The target is a mitochondrial import inner membrane translocase subunit from Umbelopsis.

Target sequence: MSQQPQFSEQEQRELASFLEAENAKARIQQTVHTLTDTCWDKCISKVNNKLDRSEEACLSNCVERFLDTSLFIVKRLEDLRNSAV

Starting binder: PPPPPLSPEELELLRLIKEAFARKMRGYSEDDVDRVLDIIFRAFGRMLSPPRARRIRRESLAAHRAPP

Predicted complex (target, then binder):
Amino acid sequence: MSQQPQFSEQEQRELASFLEAENAKARIQQTVHTLTDTCWDKCISKVNNKLDRSEEACLSNCVERFLDTSLFIVKRLEDLRNSAV
Amino acid sequence: PPPPPLSPEELELLRLIKEAFARKMRGYSEDDVDRVLDIIFRAFGRMLSPPRARRIRRESLAAHRAPP
């Protein structure tokens, strides 16, 4: 009967998965900041606290285009889900 | 058949994007904020439609396997 606490192979895998998940979350947050800043700066030149229809259309197009090219973000999230089961 | 629902990971990404835009929109009316959040939600739905999702996934896999 073992009384020695130490990292098992399962515990080592869980730690590695946790560190990968934390790194992926940081990359996702950076991507979100990039998307938000890019689309905001492109479509909104000054903050006037009123969203007109042309600004709305610009944001819609920008977000959709950015998400189209962000396939790696979706794939990364799917990889995290498979790791965290 | 209806498209599959967003995964927990996709829902988290959607939440983060909506939160970031809401932060940019401090001082805007709630109606304006709601319109932008709806735009983001609809963009996710269009991006993840089955035919488009299959094409994007195939292109990503091909690029990942191709040597530089």
């Amino acid at each position: 009967m073992s009384q020695q606490p130490q990292f098992s192979e399962q515990e080592q895998r869980e730690l590695a998965s946790f560190l990968e998940a934390e790194n992926a979350k940081a990359r996702i947050q950076q991507t979100v900041h990039t998307l938000t800043d890019t689309c905001w700066d492109k479509c909104i030149s000054k903050v006037n606290n009123k969203l007109d229809r042309s600004e709305e259309a610009c944001l819609s197009n920008c977000v959709e285009r950015f998400l189209d090219t962000s396939l790696f973000i979706v794939k990364r999230l799917e990889d995290l889900r498979n790791s965290a089961v | 058949p209806p498209p599959p629902p967003l995964s927990p990971e996709e829902l988290e990404l959607l939440r983060l994007i909506k939160e970031a835009f809401a932060r940019k929109m401090r001082g805007y009316s709630e109606d304006d904020v709601d319109r932008v959040l709806d735009i983001i939600f609809r963009a996710f739905g269009r991006m993840l439609s089955p035919p488009r999702a299959r094409r994007i996934r195939r292109e990503s896999l091909a690029a990942h396997r191709a040597p530089p």

Every structure and binding outcome here is a computed prediction, and none has been measured experimentally.

## Step 1: R35Y

We begin with R35Y in the binder's second helix, and predicted affinity decreases sharply. R35 forms a salt bridge with target E56 and a hydrogen bond to the backbone of target L51. Tyrosine has no positive charge to offer, which may be why the variant cannot be placed reliably. The starting design remains the baseline.

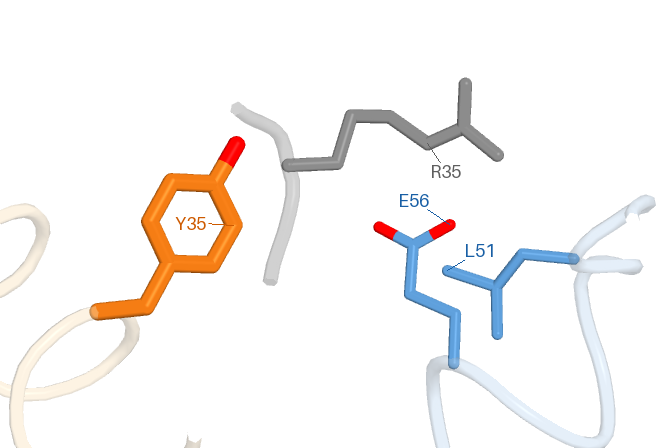
R35Y overlaid on the baseline pose near target L51 and E56, with the old side chain gray, the new one orange and target residues blue. Here and below, any dashes link polar atoms that lie close in one sampled model; the text follows the consensus of the predictions, so the two can differ.

## Step 2: M25K

M25K, in the first helix, gives a far poorer predicted binder. The methionine rests against target W40, while the lysine variant has no dependable binding pose. A charged tip probably suits that aromatic surface less well than a nonpolar one, and M25 stays.

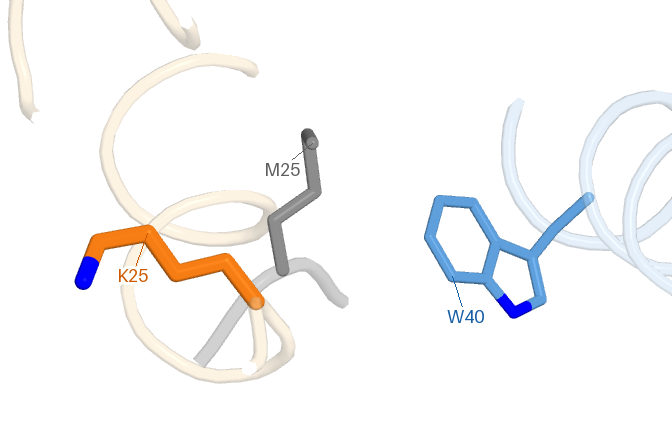
M25K overlaid on the baseline pose beside target W40.

## Step 3: K24N

Next door, K24N sends computed binding far down. The lysine lies along target T36 and W40 and pairs its charge with D37. Asparagine, short and neutral, seems unable to do either job, and the model finds no convincing complex. We keep K24.

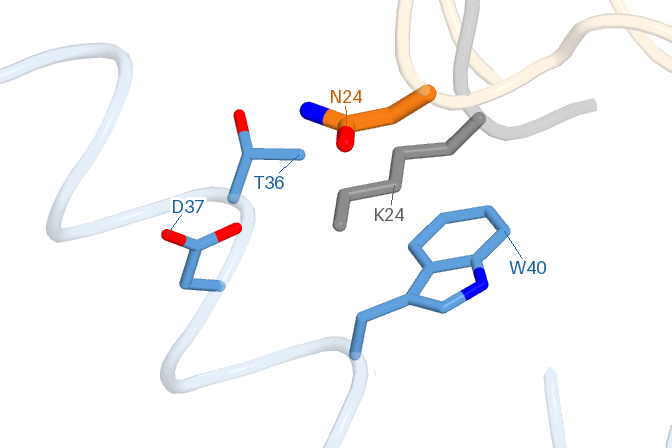
K24N with target T36, D37 and W40.

## Step 4: R52K and L61F

With R52K and L61F together, predicted binding is essentially unchanged. R52, in a binder loop, has a salt bridge to target D68, whereas lysine makes no lasting contact. Position 61, in the third helix, engages the target with neither side chain. The D68 bridge therefore looks dispensable, and the baseline stands.

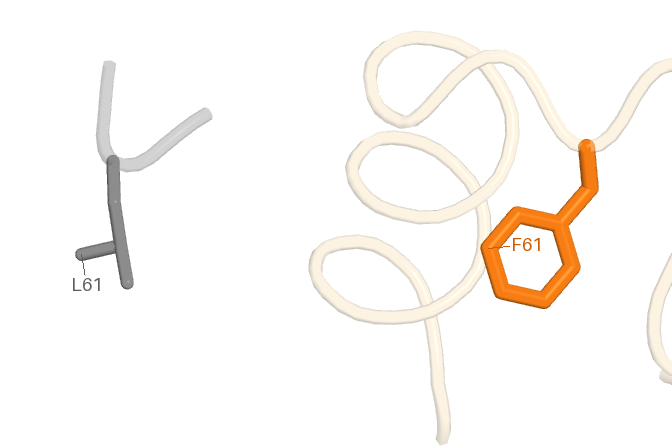
L61F, with the old binder overlaid on the new pose and no target residue near enough to draw.

## Step 5: F21T

F21T is predicted to impair binding severely. From the first helix, the phenylalanine ring nestles against target T36, W40 and V63. Small, polar threonine would presumably leave this largely hydrophobic patch uncovered, and the variant's placement becomes uncertain. F21 is retained.

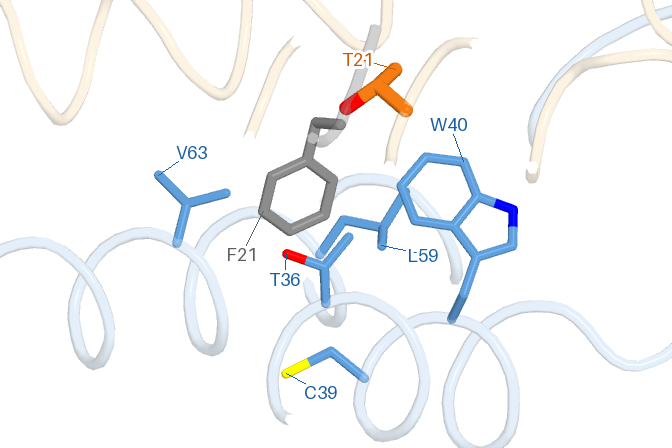
F21T among target T36, W40, L59 and V63.

## Step 6: I40A and R46L

The second-helix pair I40A and R46L is predicted to bind much worse, and is dropped. I40 only grazes target V63, while R46 forms a salt bridge with E64. Losing that charge or shrinking the isoleucine could each explain the lack of a reliable pose, and we cannot separate the two.

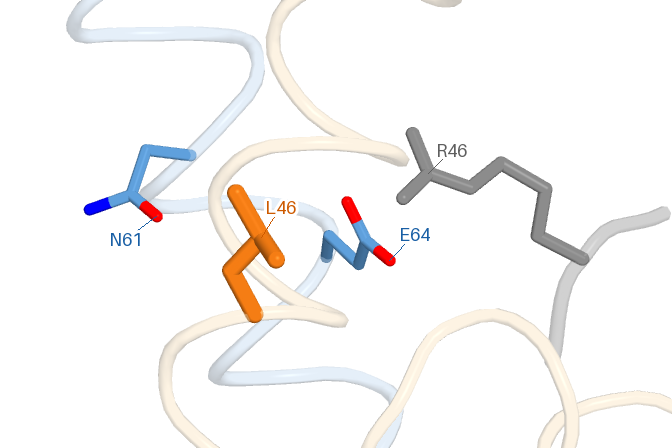
R46L overlaid on the baseline pose near target N61 and E64.

## Step 7: L13F and I40V

With L13F and I40V, predicted affinity increases. In the first helix, L13 only brushes target I28 and V32. Phenylalanine sits firmly against both and reaches T31, L67 and V74. V40 remains as marginal to target V63 as isoleucine is, and binder K24 loses its contact with T36.

Fuller coverage of a hydrophobic patch by the ring is the likely explanation, although neither replacement is tested alone. Both enter the new baseline.

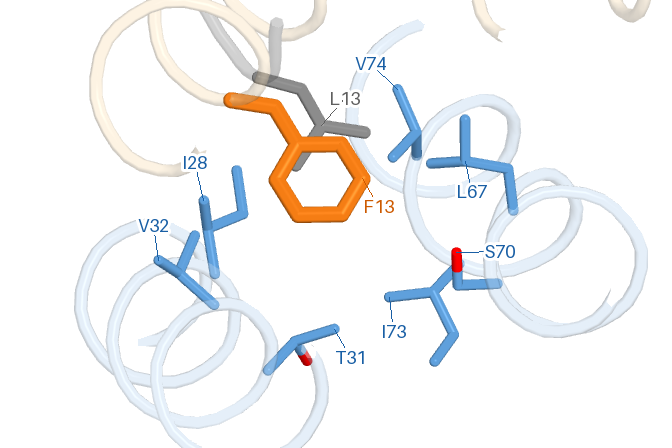
L13F among target I28, T31, V32, L67 and V74.

## Step 8: Y28N and R52I

Computed binding drops steeply with the loop replacements Y28N and R52I. Binder Y28 spreads across target W40 and the loop residues N49, K50 and L51, while R52 by now only skims L71. The variant has no trustworthy pose, and the loss of tyrosine's broad ring is the stronger suspect. Neither change is kept.

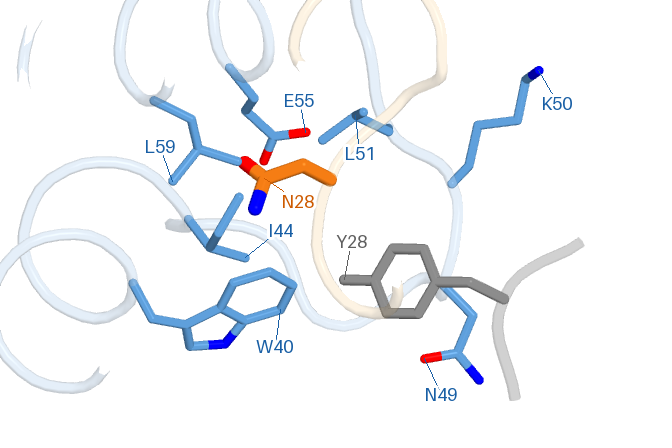
Y28N overlaid on the baseline pose near target W40, N49, K50 and L51.

## Step 9: F13W and A43F

F13W with A43F makes a much poorer predicted binder, so the baseline holds. F13 already occupies the patch around target V32 and L67, and A43, in the second helix, lightly touches V63, E64 and L67. Both replacements add bulk, and crowding at either site could explain why no clear binding pose emerges.

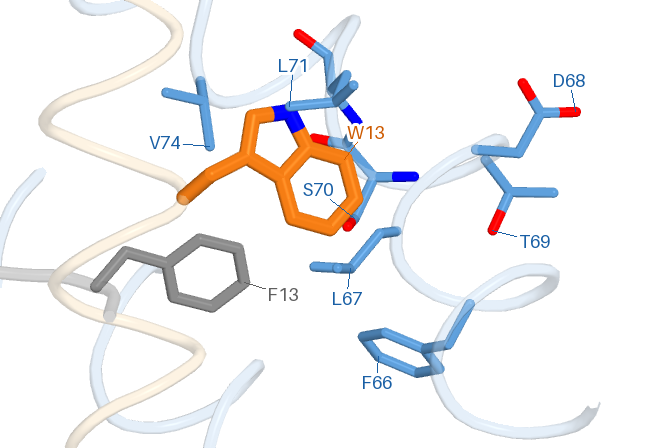
F13W overlaid on the baseline pose near target L67, L71 and V74.

## Step 10: F13S and I17Y

Predicted affinity falls heavily with F13S and I17Y, and we set them aside. Serine removes the ring lying against target I28, V32 and their neighbours. One helical turn along, tyrosine puts a larger, hydroxyl-bearing group where I17 meets V32 and L35. The complex is no longer well defined, perhaps through a gap at one site, crowding at the other, or both.

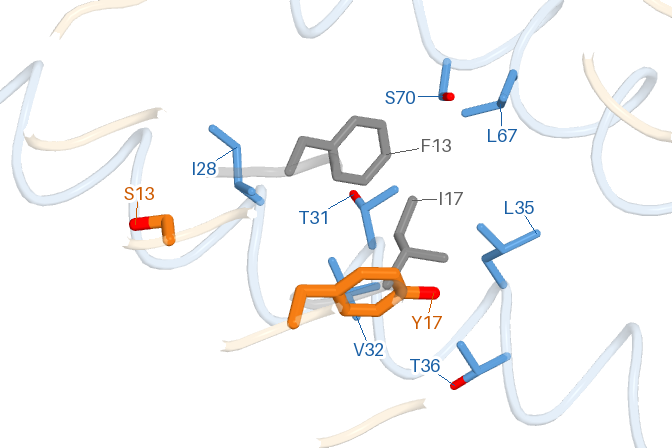
F13S and I17Y overlaid on the baseline pose near target I28, V32, L35 and L67.

## Step 11: R35Y

R35Y returns on the current baseline and is again predicted to bind far worse. The arginine still holds target E56 and the L51 backbone, and the tyrosine variant again lacks a credible pose. The ring at position 13 apparently cannot make up for that loss, so R35 stays.

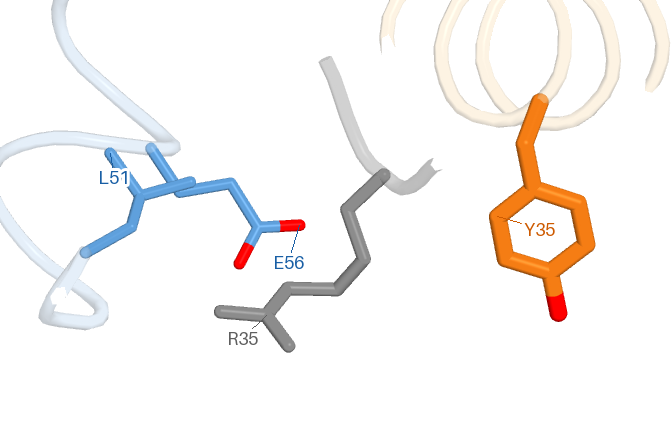
R35Y overlaid on the baseline pose beside target L51 and E56.

## Step 12: E9W and F44M

With E9W and F44M, computed binding goes down. E9, in the first helix, sits near the like-charged target E78 but forms a salt bridge with R81. Tryptophan leaves both and leans on I28. In the second helix, F44 presses on target L67, which methionine scarcely reaches.

Elsewhere, binder K24 regains T36 and F21 loses V63. The lost bridge and looser packing plausibly outweigh the new contacts, and we discard the pair.

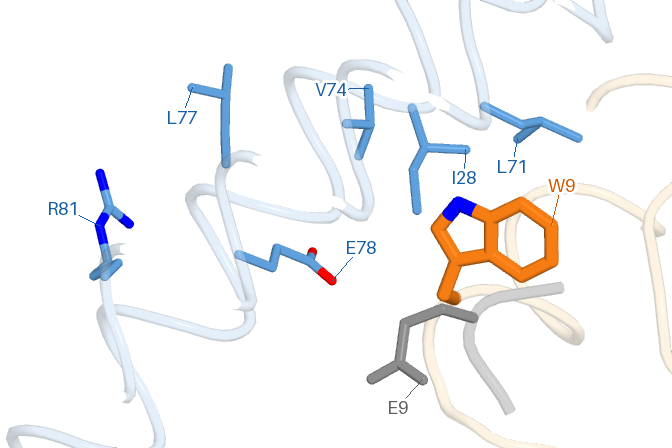
E9W with target I28, E78 and R81.

## Step 13: A20N and R35N

A20N and R35N are predicted to impair binding greatly, leaving the baseline in place. A20, in the first helix, sits against target T36, where asparagine may be too bulky. At position 35, asparagine lacks arginine's reach and its charge for E56. That loss fits the R35Y results, but either replacement could account for the uncertain pose.

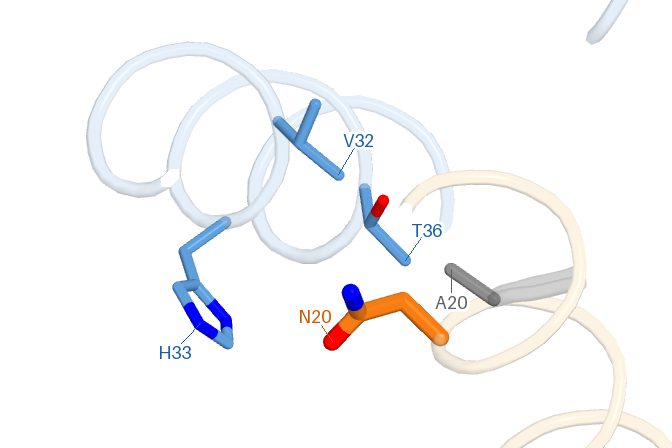
A20N beside target V32, H33 and T36.

## Step 14: R35Y and R52Y

Combining R35Y with R52Y yields a far poorer predicted binder, which we leave behind. R35's bonds to target E56 and L51 are again at stake, while R52 has only a glancing contact with L71. The variant cannot be positioned reliably, just as with R35Y alone, so the second tyrosine offers no evident rescue.

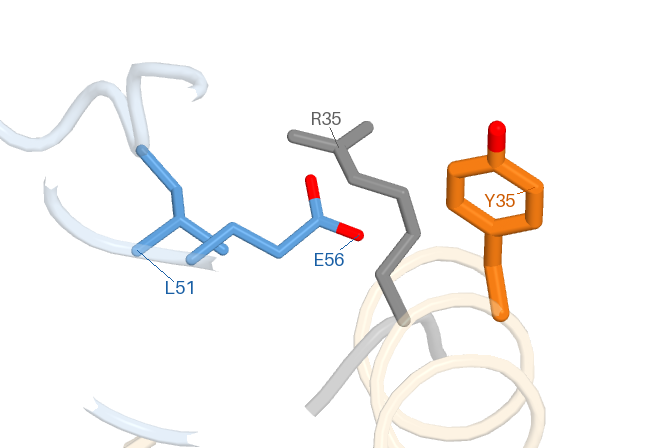
R35Y overlaid on the baseline pose with target L51 and E56.

## Step 15: M47A

M47A, in the second helix, is predicted to improve binding. Methionine contacts target L67, D68 and L71, whereas alanine keeps only L67. Meanwhile, binder K24 recovers its contact with T36.

This replacement comes alone, so the gain is its own, even though it touches less of the target. One reading is that the smaller side chain lets the helices settle together more comfortably. A47 joins the baseline.

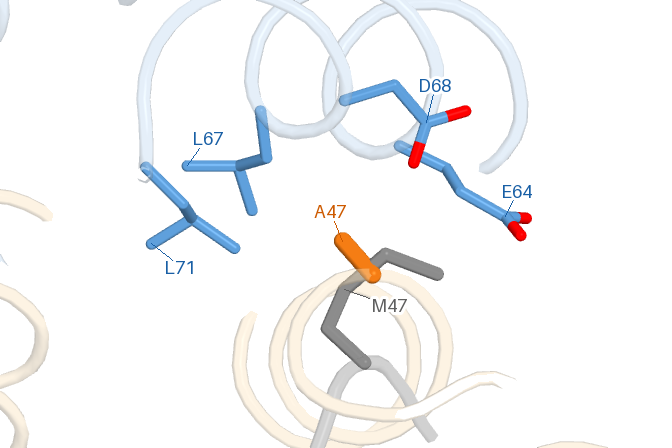
M47A with target E64, L67, D68 and L71.

## Step 16: P8Y and Y28N

P8Y with Y28N causes a large decrease in predicted affinity, and neither is adopted. P8, in the first helix, makes only faint contact with target R81, while Y28 covers W40, N49 and K50. As in step 8, a variant carrying Y28N has no dependable pose. That points toward the tyrosine, though it is never replaced alone.

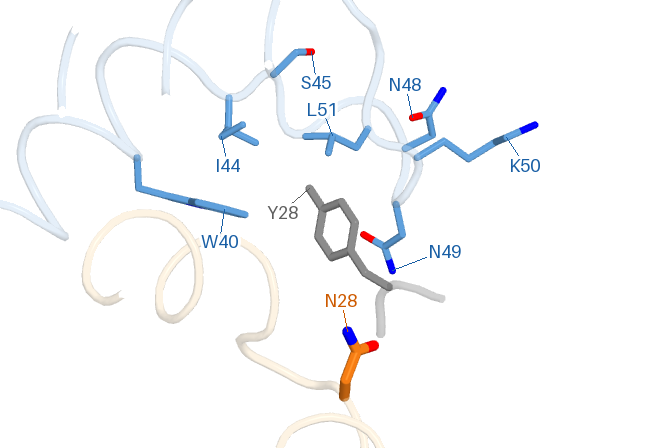
Y28N overlaid on the baseline pose beside target W40, N49 and K50.

## Step 17: P1G and L48V

P1G and L48V give a better predicted binder and become the baseline. The binder's first residue has no persistent target contact as proline or glycine. In the second helix, valine rests on target L71 just as leucine does. These contacts do not explain the gain, and neither replacement can claim it alone.

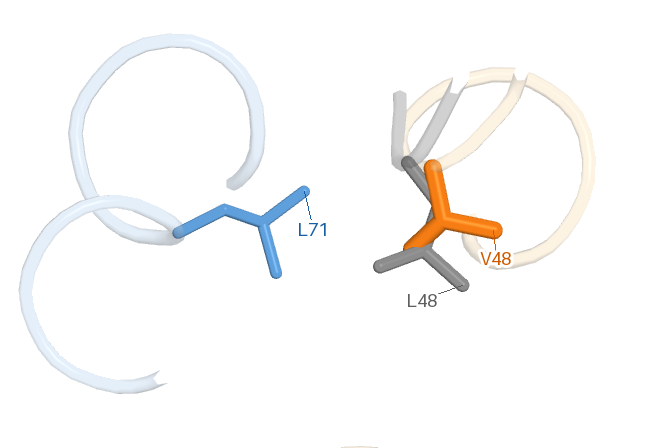
L48V beside target L71.

## What this target wants

The best design carries P1G, L13F, I40V, M47A and L48V. It has a confidently modelled interface and is predicted to bind far better than the start.

Final binder: GPPPPLSPEELEFLRLIKEAFARKMRGYSEDDVDRVLDIVFRAFGRAVSPPRARRIRRESLAAHRAPP

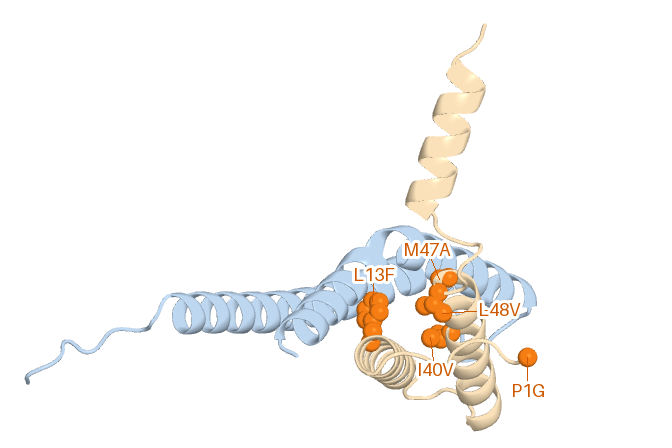
The final complex, with the target pale blue, the binder pale orange and side chains that differ from the start as orange spheres.

The predictions favor nonpolar coverage of the target's helices. Binder F13 fills the patch around target I28, V32, L67 and V74, with L16 and I17 alongside. Binder F21, M25 and Y28 gather around target W40, and F44 and V48 cover the L67 and L71 surface.

They also favor long, positive side chains facing the target's acidic residues: binder K24 for D37 and R35 for E56. The pairings of binder R46 with E64 and binder E9 with R81 look worth keeping, though they are only changed alongside other replacements. Binder R52 appears more negotiable.

Small residues seem to suit close approaches, most clearly alanine at binder position 47 and more tentatively at 20 and 43. The predictions argue against neutral replacements at 24 and 35, lysine at 25, and small polar residues in place of the rings at 21 and probably 28. Extra bulk is no sure gain either: phenylalanine is the favored size at 13, and alanine outperforms methionine at 47 while touching less of the target.